# Designing a minibinder for a pentapeptide repeat protein

The target is a pentapeptide repeat-containing protein from the Bacteroidota/Chlorobiota group.

Target sequence: MPYFQSETFERENYTSRFLDTGQYEECVFEQCDFAESDLSSVIFIDCRFSNCNLSLANIHSTAFQNVQFTNCKMLGLIFAECNDFGLSVSFDGCLLDNASFYKLKLKKTIFHRCQLHETDFAEADLAEADFRESDLKGAIFDRTNLQKADFRSASQFSINPELNRIAKAKFSFRSLPGLLYKYGISIEE

Starting binder: SPSAEEEIQERMRQARERMRELREQKRELEESGDNEEAKKAINKALEEVLQELRREIRKYMKLRRR

Here is the predicted structure of the unmutated complex.
């Protein structure tokens, strides 16, 4: 399998010609277009994606080991199908609408300044995850481990506390209604 | 009448609800004992719903490209 180390890929268009399947270590992808691209079985180790579009890319069996995503468009990206060996990711300023993290082990994962509309976190382990400044409108939390997770500056979430583990999770006073929508109560402003 | 965007979002919501129901059925099946035929049927249905959701997301992306 091809091996690439410490290379920078800049302004590449991978929407019809795909990135070579192989192992990429300490590589940087800047302003690359991977929309609907085939990234299946690629191995990323210590990589950084910045200002890339990965929306609807095929990441089946793709490995992400210590990978940082900054300002990326990642609509509908199904991480649930990735190779989860050594899975470690972080997101800053990313658009993750309709992405899936179903059943993944994501303890301490950072979702800083992300849009997470309708993102699927069902059955994931997100203990100590940080949702700082992220918009969680429609995000799905179902049997999710959220112990000690930080929601203090997160917005628009709806979490049923009877179905999810939220012990010691951090909430702001203004966002507490996000734990109560399940009960159908009237919350006056 | 609803906009094209609203119709796509409604179909996506319906797909997610069906996915939630199938996941519940899968959990119940796993708790009650091993039934490989039923597990295969549920996994196939889940894959079909996932593909439907991806098709709707693609439509959504096209609508937002201008």
């Amino acid at each position: 399998m091809p091996y690439f180390q410490s290379e920078t890929f800049e302004r590449e268009n991978y929407t019809s010609r795909f990135l070579d399947t192989g192992q990429y270590e300490e590589c940087v992808f800047e302003q690359c277009d991977f929309a609907e691209s085939d990234l299946s079985s690629v191995i990323f180790i210590d990589c950084r994606f910045s200002n890339c579009n990965l929306s609807l890319a095929n990441i089946h069996s793709t490995a992400f080991q210590n990978v940082q995503f900054t300002n990326c468009k990642m609509l509908g990206l199904i991480f649930a199908e990735c190779n989860d060996f050594g899975l470690s990711v972080s997101f800053d300023g990313c658009l993750l609408d309709n992405a899936s993290f179903y059943k993944l082990k994501l303890k301490k994962t950072i979702f800083h300044r992300c849009q997470l509309h309708e993102t699927d976190f069902a059955e994931a382990d997100l203990a100590e995850a940080d949702f700082r400044e992220s918009d969680l409108k429609g995000a799905i939390f179902d049997r999710t481990n959220l112990q000690k997770a930080d929601f203090r500056s997160a917005s628009q979430f709806s979490i049923n506390p009877e179905l999810n583990r939220i012990a010691k999770a951090k909430f702001s006073f203004r966002s507490l209604p996000g734990l109560l929508y399940k009960y159908g109560i009237s919350i006056e402003e | 009448s609803p906009s094209a965007e609203e119709e796509i979002q409604e179909r996506m919501r319906q797909a997610r609800e069906r996915m939630r129901e199938l996941r519940e059925q899968k959990r119940e099946l796993e708790e009650s004992g091993d039934n490989e035929e039923a597990k295969k049927a549920i996994n196939k249905a889940l894959e079909e719903v996932l593909q439907e959701l991806r098709r709707e997301i693609r439509k959504y992306m096209k609508l937002r490209r201008r």

All structures and mutation effects here are inferred from computer predictions rather than measured.

## Around the target's Asn98, Tyr102 and Asp120

Q: Is Y60E predicted to be good or bad for binding?

A: Good. Tyr60, on binder helix 2, has no stable contact with the target, and Glu60 only grazes the target's Asn98, too little to explain the gain. This candidate becomes the parent sequence, the baseline for comparison.

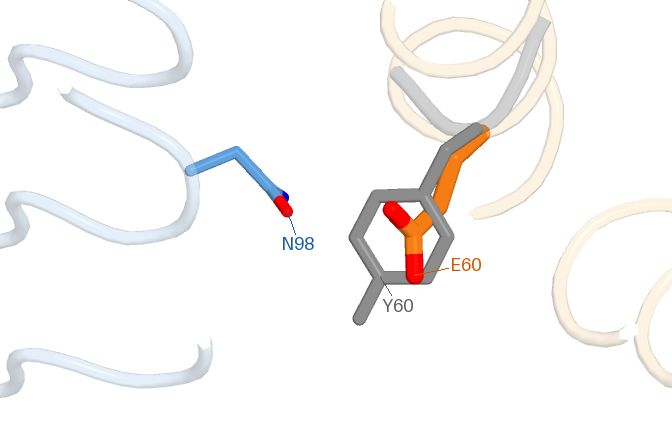
Y60E beside Asn98, with the old side chain gray, the new one orange and target residues blue. Only one of the repeated predictions is pictured each time, with dashes for its possible hydrogen bonds; some don't hold up in repeat predictions, and the text doesn't count them.

Q: Does R23Y with M61I improve predicted binding?

A: No, it is a large regression. Arg23, on helix 1, lies against the target's Tyr102 and forms a salt bridge with its Asp120. Tyr23 touches both and hydrogen-bonds to Asp120, but lacks the positive charge. On helix 2, Met61 rests on the target's Ser55, Leu56 and Leu75, while Ile61 reaches only Leu75. The binder shifts, and neither mutation is carried forward.

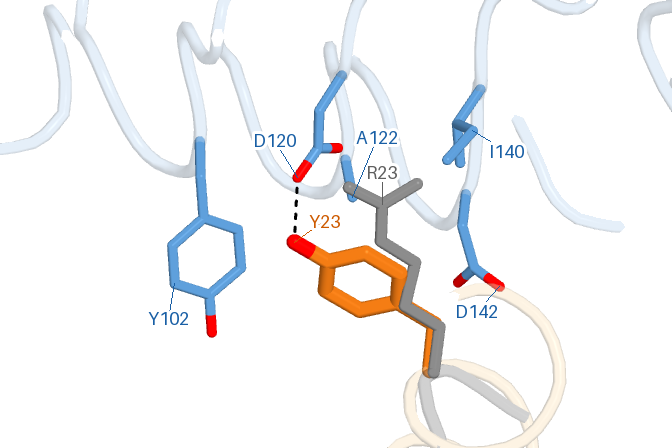
R23Y near target Tyr102 and Asp120, with the old binder overlaid on the new pose.

Q: Does R23Y alone sacrifice predicted binding strength?

A: Yes, a great deal. Tyr23 keeps the Tyr102 contact but loses the salt bridge. The binder moves, and its Arg20 takes over Asp120 while Arg16, Arg27 and Arg54 each give up contact. Arg23's charge probably helps hold the binder in register.

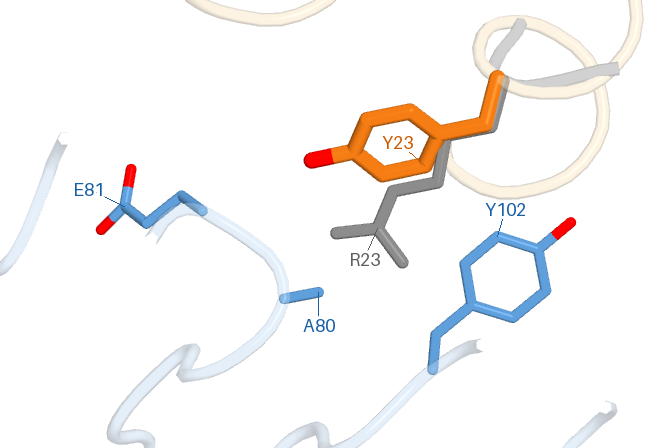
R23Y near target Ala80, Glu81 and Tyr102, with the old binder overlaid on the new pose.

Q: Is R16Q expected to bind worse than the parent sequence?

A: Yes, worse. Arg16, on helix 1, hydrogen-bonds to the target's Asn98 and lies along its Glu118, forming a salt bridge. Shorter, neutral Gln16 trades these for contact with the target's Ile140, apparently a poor exchange.

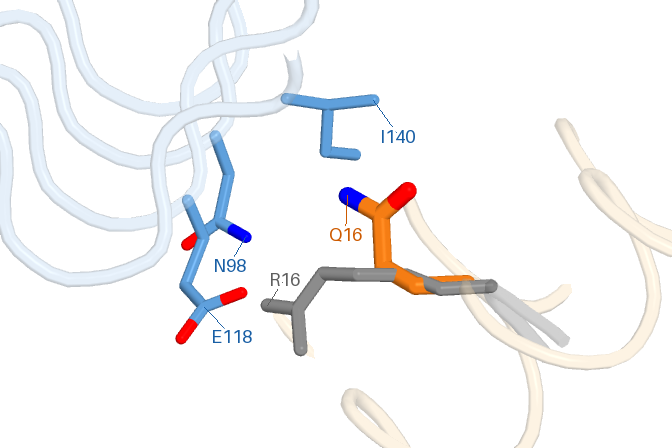
R16Q with target Asn98, Glu118 and Ile140.

Q: Is R23Y with K26R good or bad for predicted binding?

A: Bad. Tyr23 settles against the target's Ala80 and Tyr102, leaving Asp120 to the binder's Arg20. In the shifted pose, Arg16 and Arg27 lose their salt bridges to the target's Glu118 and Glu123. Neither lysine nor arginine at helix 1 position 26 steadily touches the target. The parent sequence stays.

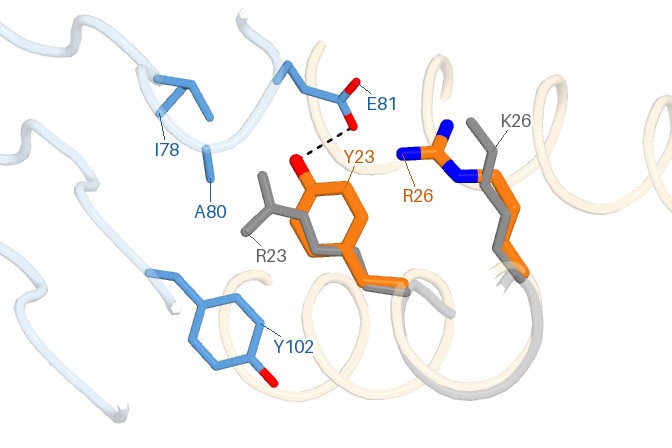
R23Y and K26R near target Ile78, Ala80, Glu81 and Tyr102, with the old binder overlaid on the new pose.

## Along binder helix 2

Q: Does K39I represent an improvement in predicted binding?

A: No, it is neither better nor worse. Neither Lys39 nor Ile39 holds a contact with the target, which probably explains the tolerance. Elsewhere, the binder's Lys26 nears the target's like-charged Lys103. The mutation is not kept.

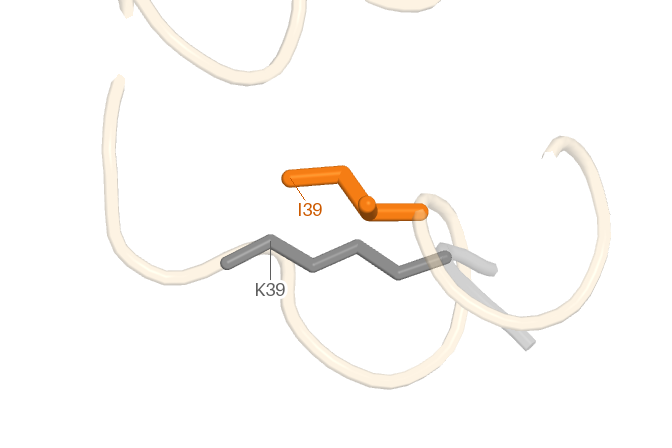
K39I, with no target residue close enough to draw.

Q: Does I57H cost binding strength in the model?

A: Yes, heavily. Ile57 nestles against the target's Leu56 and Asn98. His57 touches both, reaches Leu75 and hydrogen-bonds to Asn98, while the binder's Arg54 stops resting on Leu56. A polar ring may fit this leucine-lined patch poorly despite the added contacts.

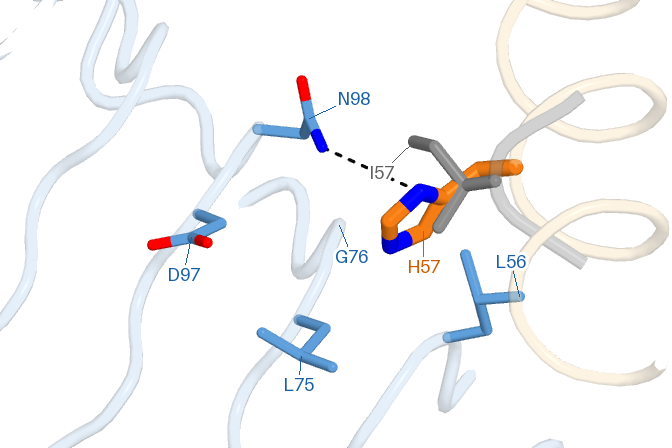
I57H among target Leu56, Leu75, Gly76, Asp97 and Asn98.

Q: Is L50M with R54S predicted to bind worse than the parent sequence?

A: No, they are comparable. Met50 covers the target's Ile78 as Leu50 does. Arg54 lies on the target's Leu56 and hydrogen-bonds to the backbone of Leu56 and Gly76, whereas little Ser54 merely brushes Leu56 and Ile78. The binder's Arg66 gains contact with the target's Leu75. Arg54's bonds thus look dispensable in this combination, which is not adopted.

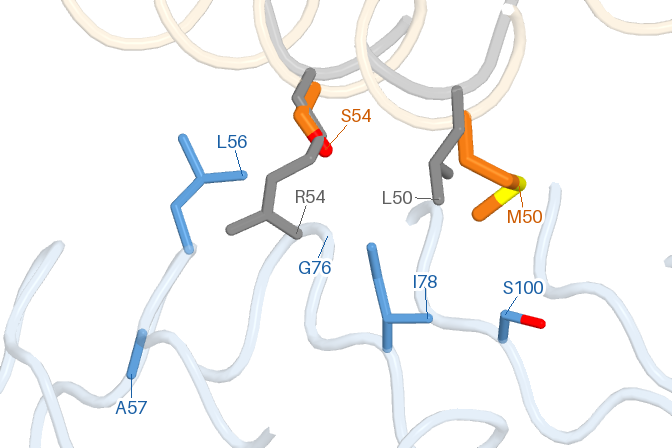
L50M and R54S near target Leu56, Gly76 and Ile78.

Q: Good or bad for predicted binding: R58K?

A: Neither. Like Arg58, Lys58 lies against the target's Glu36 and Leu56 and forms a salt bridge with Glu36. Either long, positive side chain seems to serve, and the parent sequence keeps arginine.

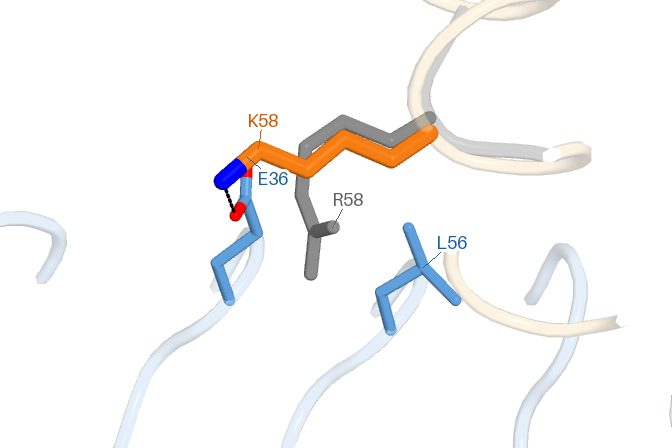
R58K with target Glu36 and Leu56.

Q: Does R54Q with M61I improve on the parent sequence's predicted binding?

A: Yes, it is an improvement. Gln54 retains the hydrogen bond to the target's Gly76 backbone and rests on Ile78 instead of Leu56. Ile61 gives up Met61's contact with the target's Ser55 but keeps the nonpolar Leu56 and Leu75. The binder's terminal Arg66 also settles on Leu75 and forms a salt bridge with the target's Asp97. Neither mutation is tested alone, so the credit cannot be divided. Both join Y60E in the new parent sequence.

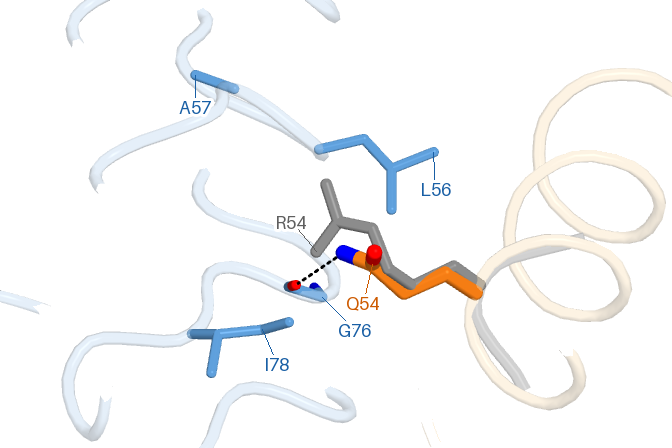
R54Q near target Leu56, Ala57, Gly76 and Ile78.

## Across both binder helices

Q: Does M12I with R23Y sacrifice expected binding strength?

A: Yes, severely. On helix 1, Ile12 only skims the target's Asn98, as Met12 does. Tyr23 stays on Tyr102 but swaps the Asp120 salt bridge for a hydrogen bond to the target's Glu81. The binder slides, and its Gln9 reaches Asn98 and Glu118 while Arg16 loses Glu118. This resembles the disruption from R23Y alone, and the candidate is dropped.

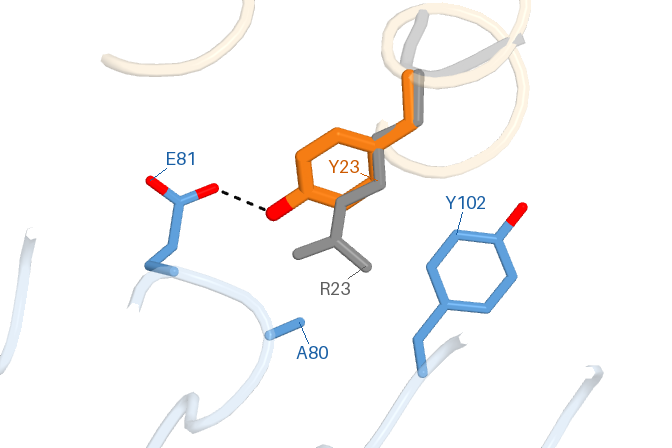
R23Y near target Ala80, Glu81 and Tyr102, with the old binder overlaid on the new pose.

Q: Is R23Q with L50Y a worse predicted binder than the parent sequence?

A: Yes, far worse. Gln23 removes the charge that pairs with the target's Asp120, and Tyr50 puts a bulky ring where leucine meets the target's Ile78. Either could matter, but the binder cannot be placed reliably, so the new contacts are unknown.

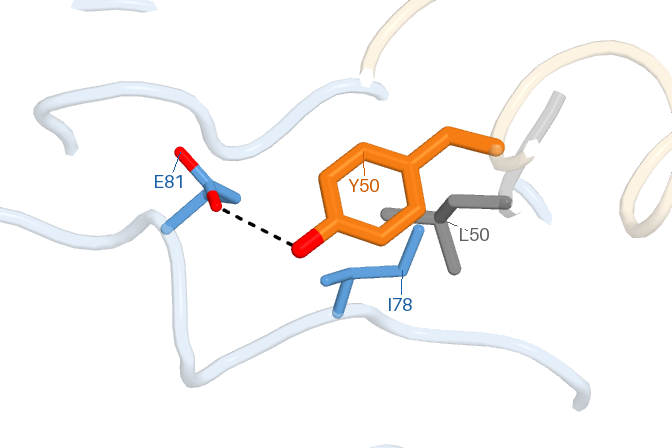
L50Y with target Ile78 and Glu81.

Q: In the current parent sequence, is R16Q good or bad for predicted binding?

A: Bad. Gln16 barely reaches the target's Asn98 and Glu118, losing arginine's hydrogen bond and salt bridge. The same result in both backgrounds suggests that this position needs reach and positive charge.

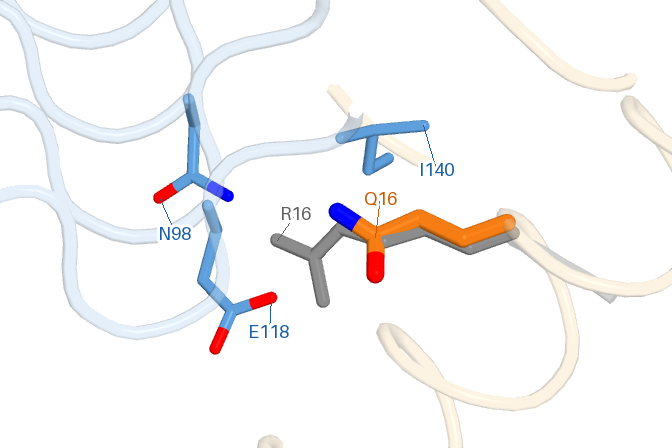
R16Q with target Asn98, Glu118 and Ile140.

Q: Does R16E with Q54R represent a predicted improvement?

A: No, it is a large regression, with no trustworthy pose. Glu16 would bring negative charge toward the target's Glu118, while Arg54 restores a residue that earlier designs accommodate. Repulsion at position 16 is the likelier cause, though this pair cannot prove it. Neither mutation is kept.

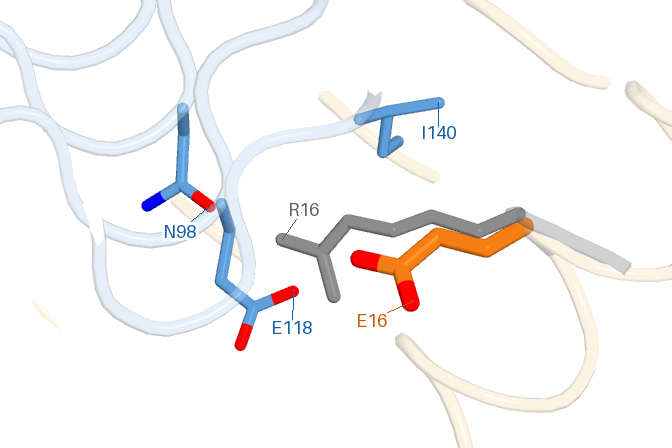
R16E near target Asn98, Glu118 and Ile140, with the candidate overlaid on the earlier design's pose.

Q: Does R23Y alone sacrifice modelled binding strength in the current parent sequence?

A: Yes, greatly. Tyr23 touches the target's Tyr102, Asp120, Ala122 and Ile140, with a hydrogen bond to Asp120 replacing the salt bridge. But the binder shifts: Arg27 loses the target's Glu123, and Ile61 leaves Leu56 and Leu75. New contacts from the binder's Met19 and Arg20 evidently do not compensate.

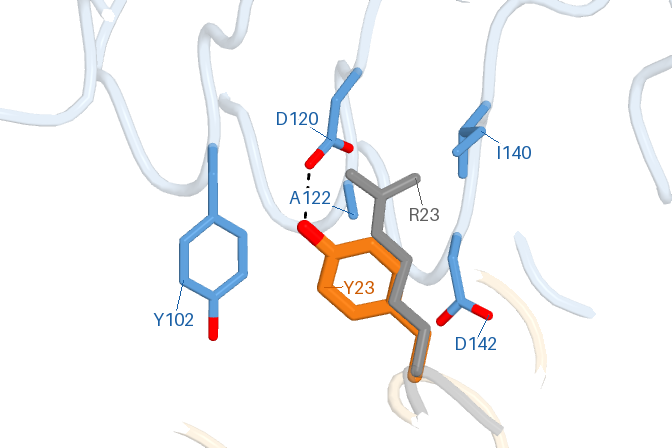
R23Y among target Tyr102, Asp120, Ala122, Ile140 and Asp142, with the old binder overlaid on the new pose.

Q: Is M19F with Q54H expected to bind worse than the parent sequence?

A: Yes, much worse. Met19, on helix 1, lightly touches the target's Asp120, and Gln54 engages its Gly76 and Ile78. Both become stiffer rings that might crowd these spots, but without a dependable pose the cause stays open. The parent sequence stands.

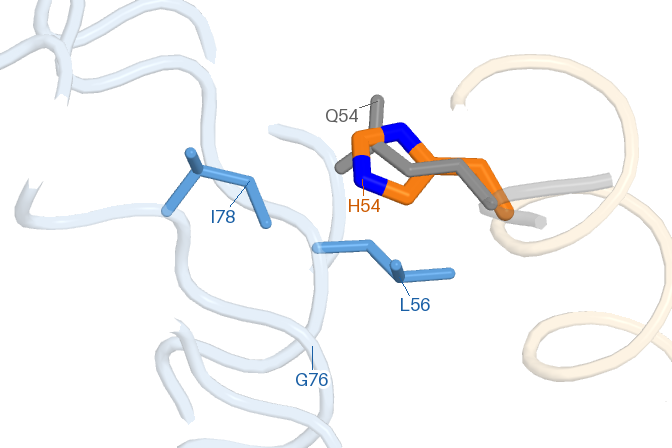
Q54H with target Leu56, Gly76 and Ile78.

## The whole interface

The best design carries Y60E, R54Q and M61I. It has a confidently modelled interface and is predicted to bind better than the starting binder.

Final binder: SPSAEEEIQERMRQARERMRELREQKRELEESGDNEEAKKAINKALEEVLQELQREIRKEIKLRRR

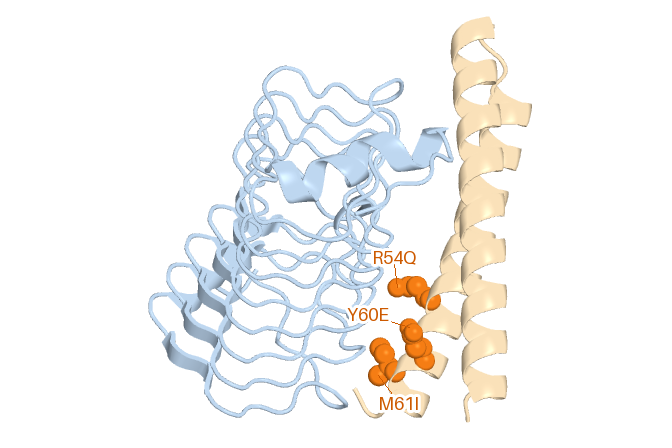
The final complex, with the target pale blue, the binder pale orange and side chains that differ from the start as orange spheres.

On binder helix 1, the predictions favor long, positive side chains facing the target's acidic residues: Arg16 for Glu118 and Asn98, and Arg23 for Asp120 and Tyr102. Arg27 pairs with the target's Glu123, though it is never varied.

On helix 2, they favor aliphatic side chains: Leu50 on the target's Ile78, Ile57 on Leu56, Gly76 and Asn98, and Ile61 on Leu56 and Leu75. Gln54, favored jointly with Ile61, bonds to the target's Gly76 backbone. Position 58 takes arginine or lysine opposite the target's Glu36, and the terminal Arg66 reaches Asp97. Glutamate is preferred to tyrosine at 60, for unclear reasons.

The predictions argue against removing the positive charge at binder positions 16 or 23, and against histidine at 57. Rings at 19, 50 and 54 are suspect, but appear only in paired mutations. Added contacts seem to be worth little when they displace the rest of the interface.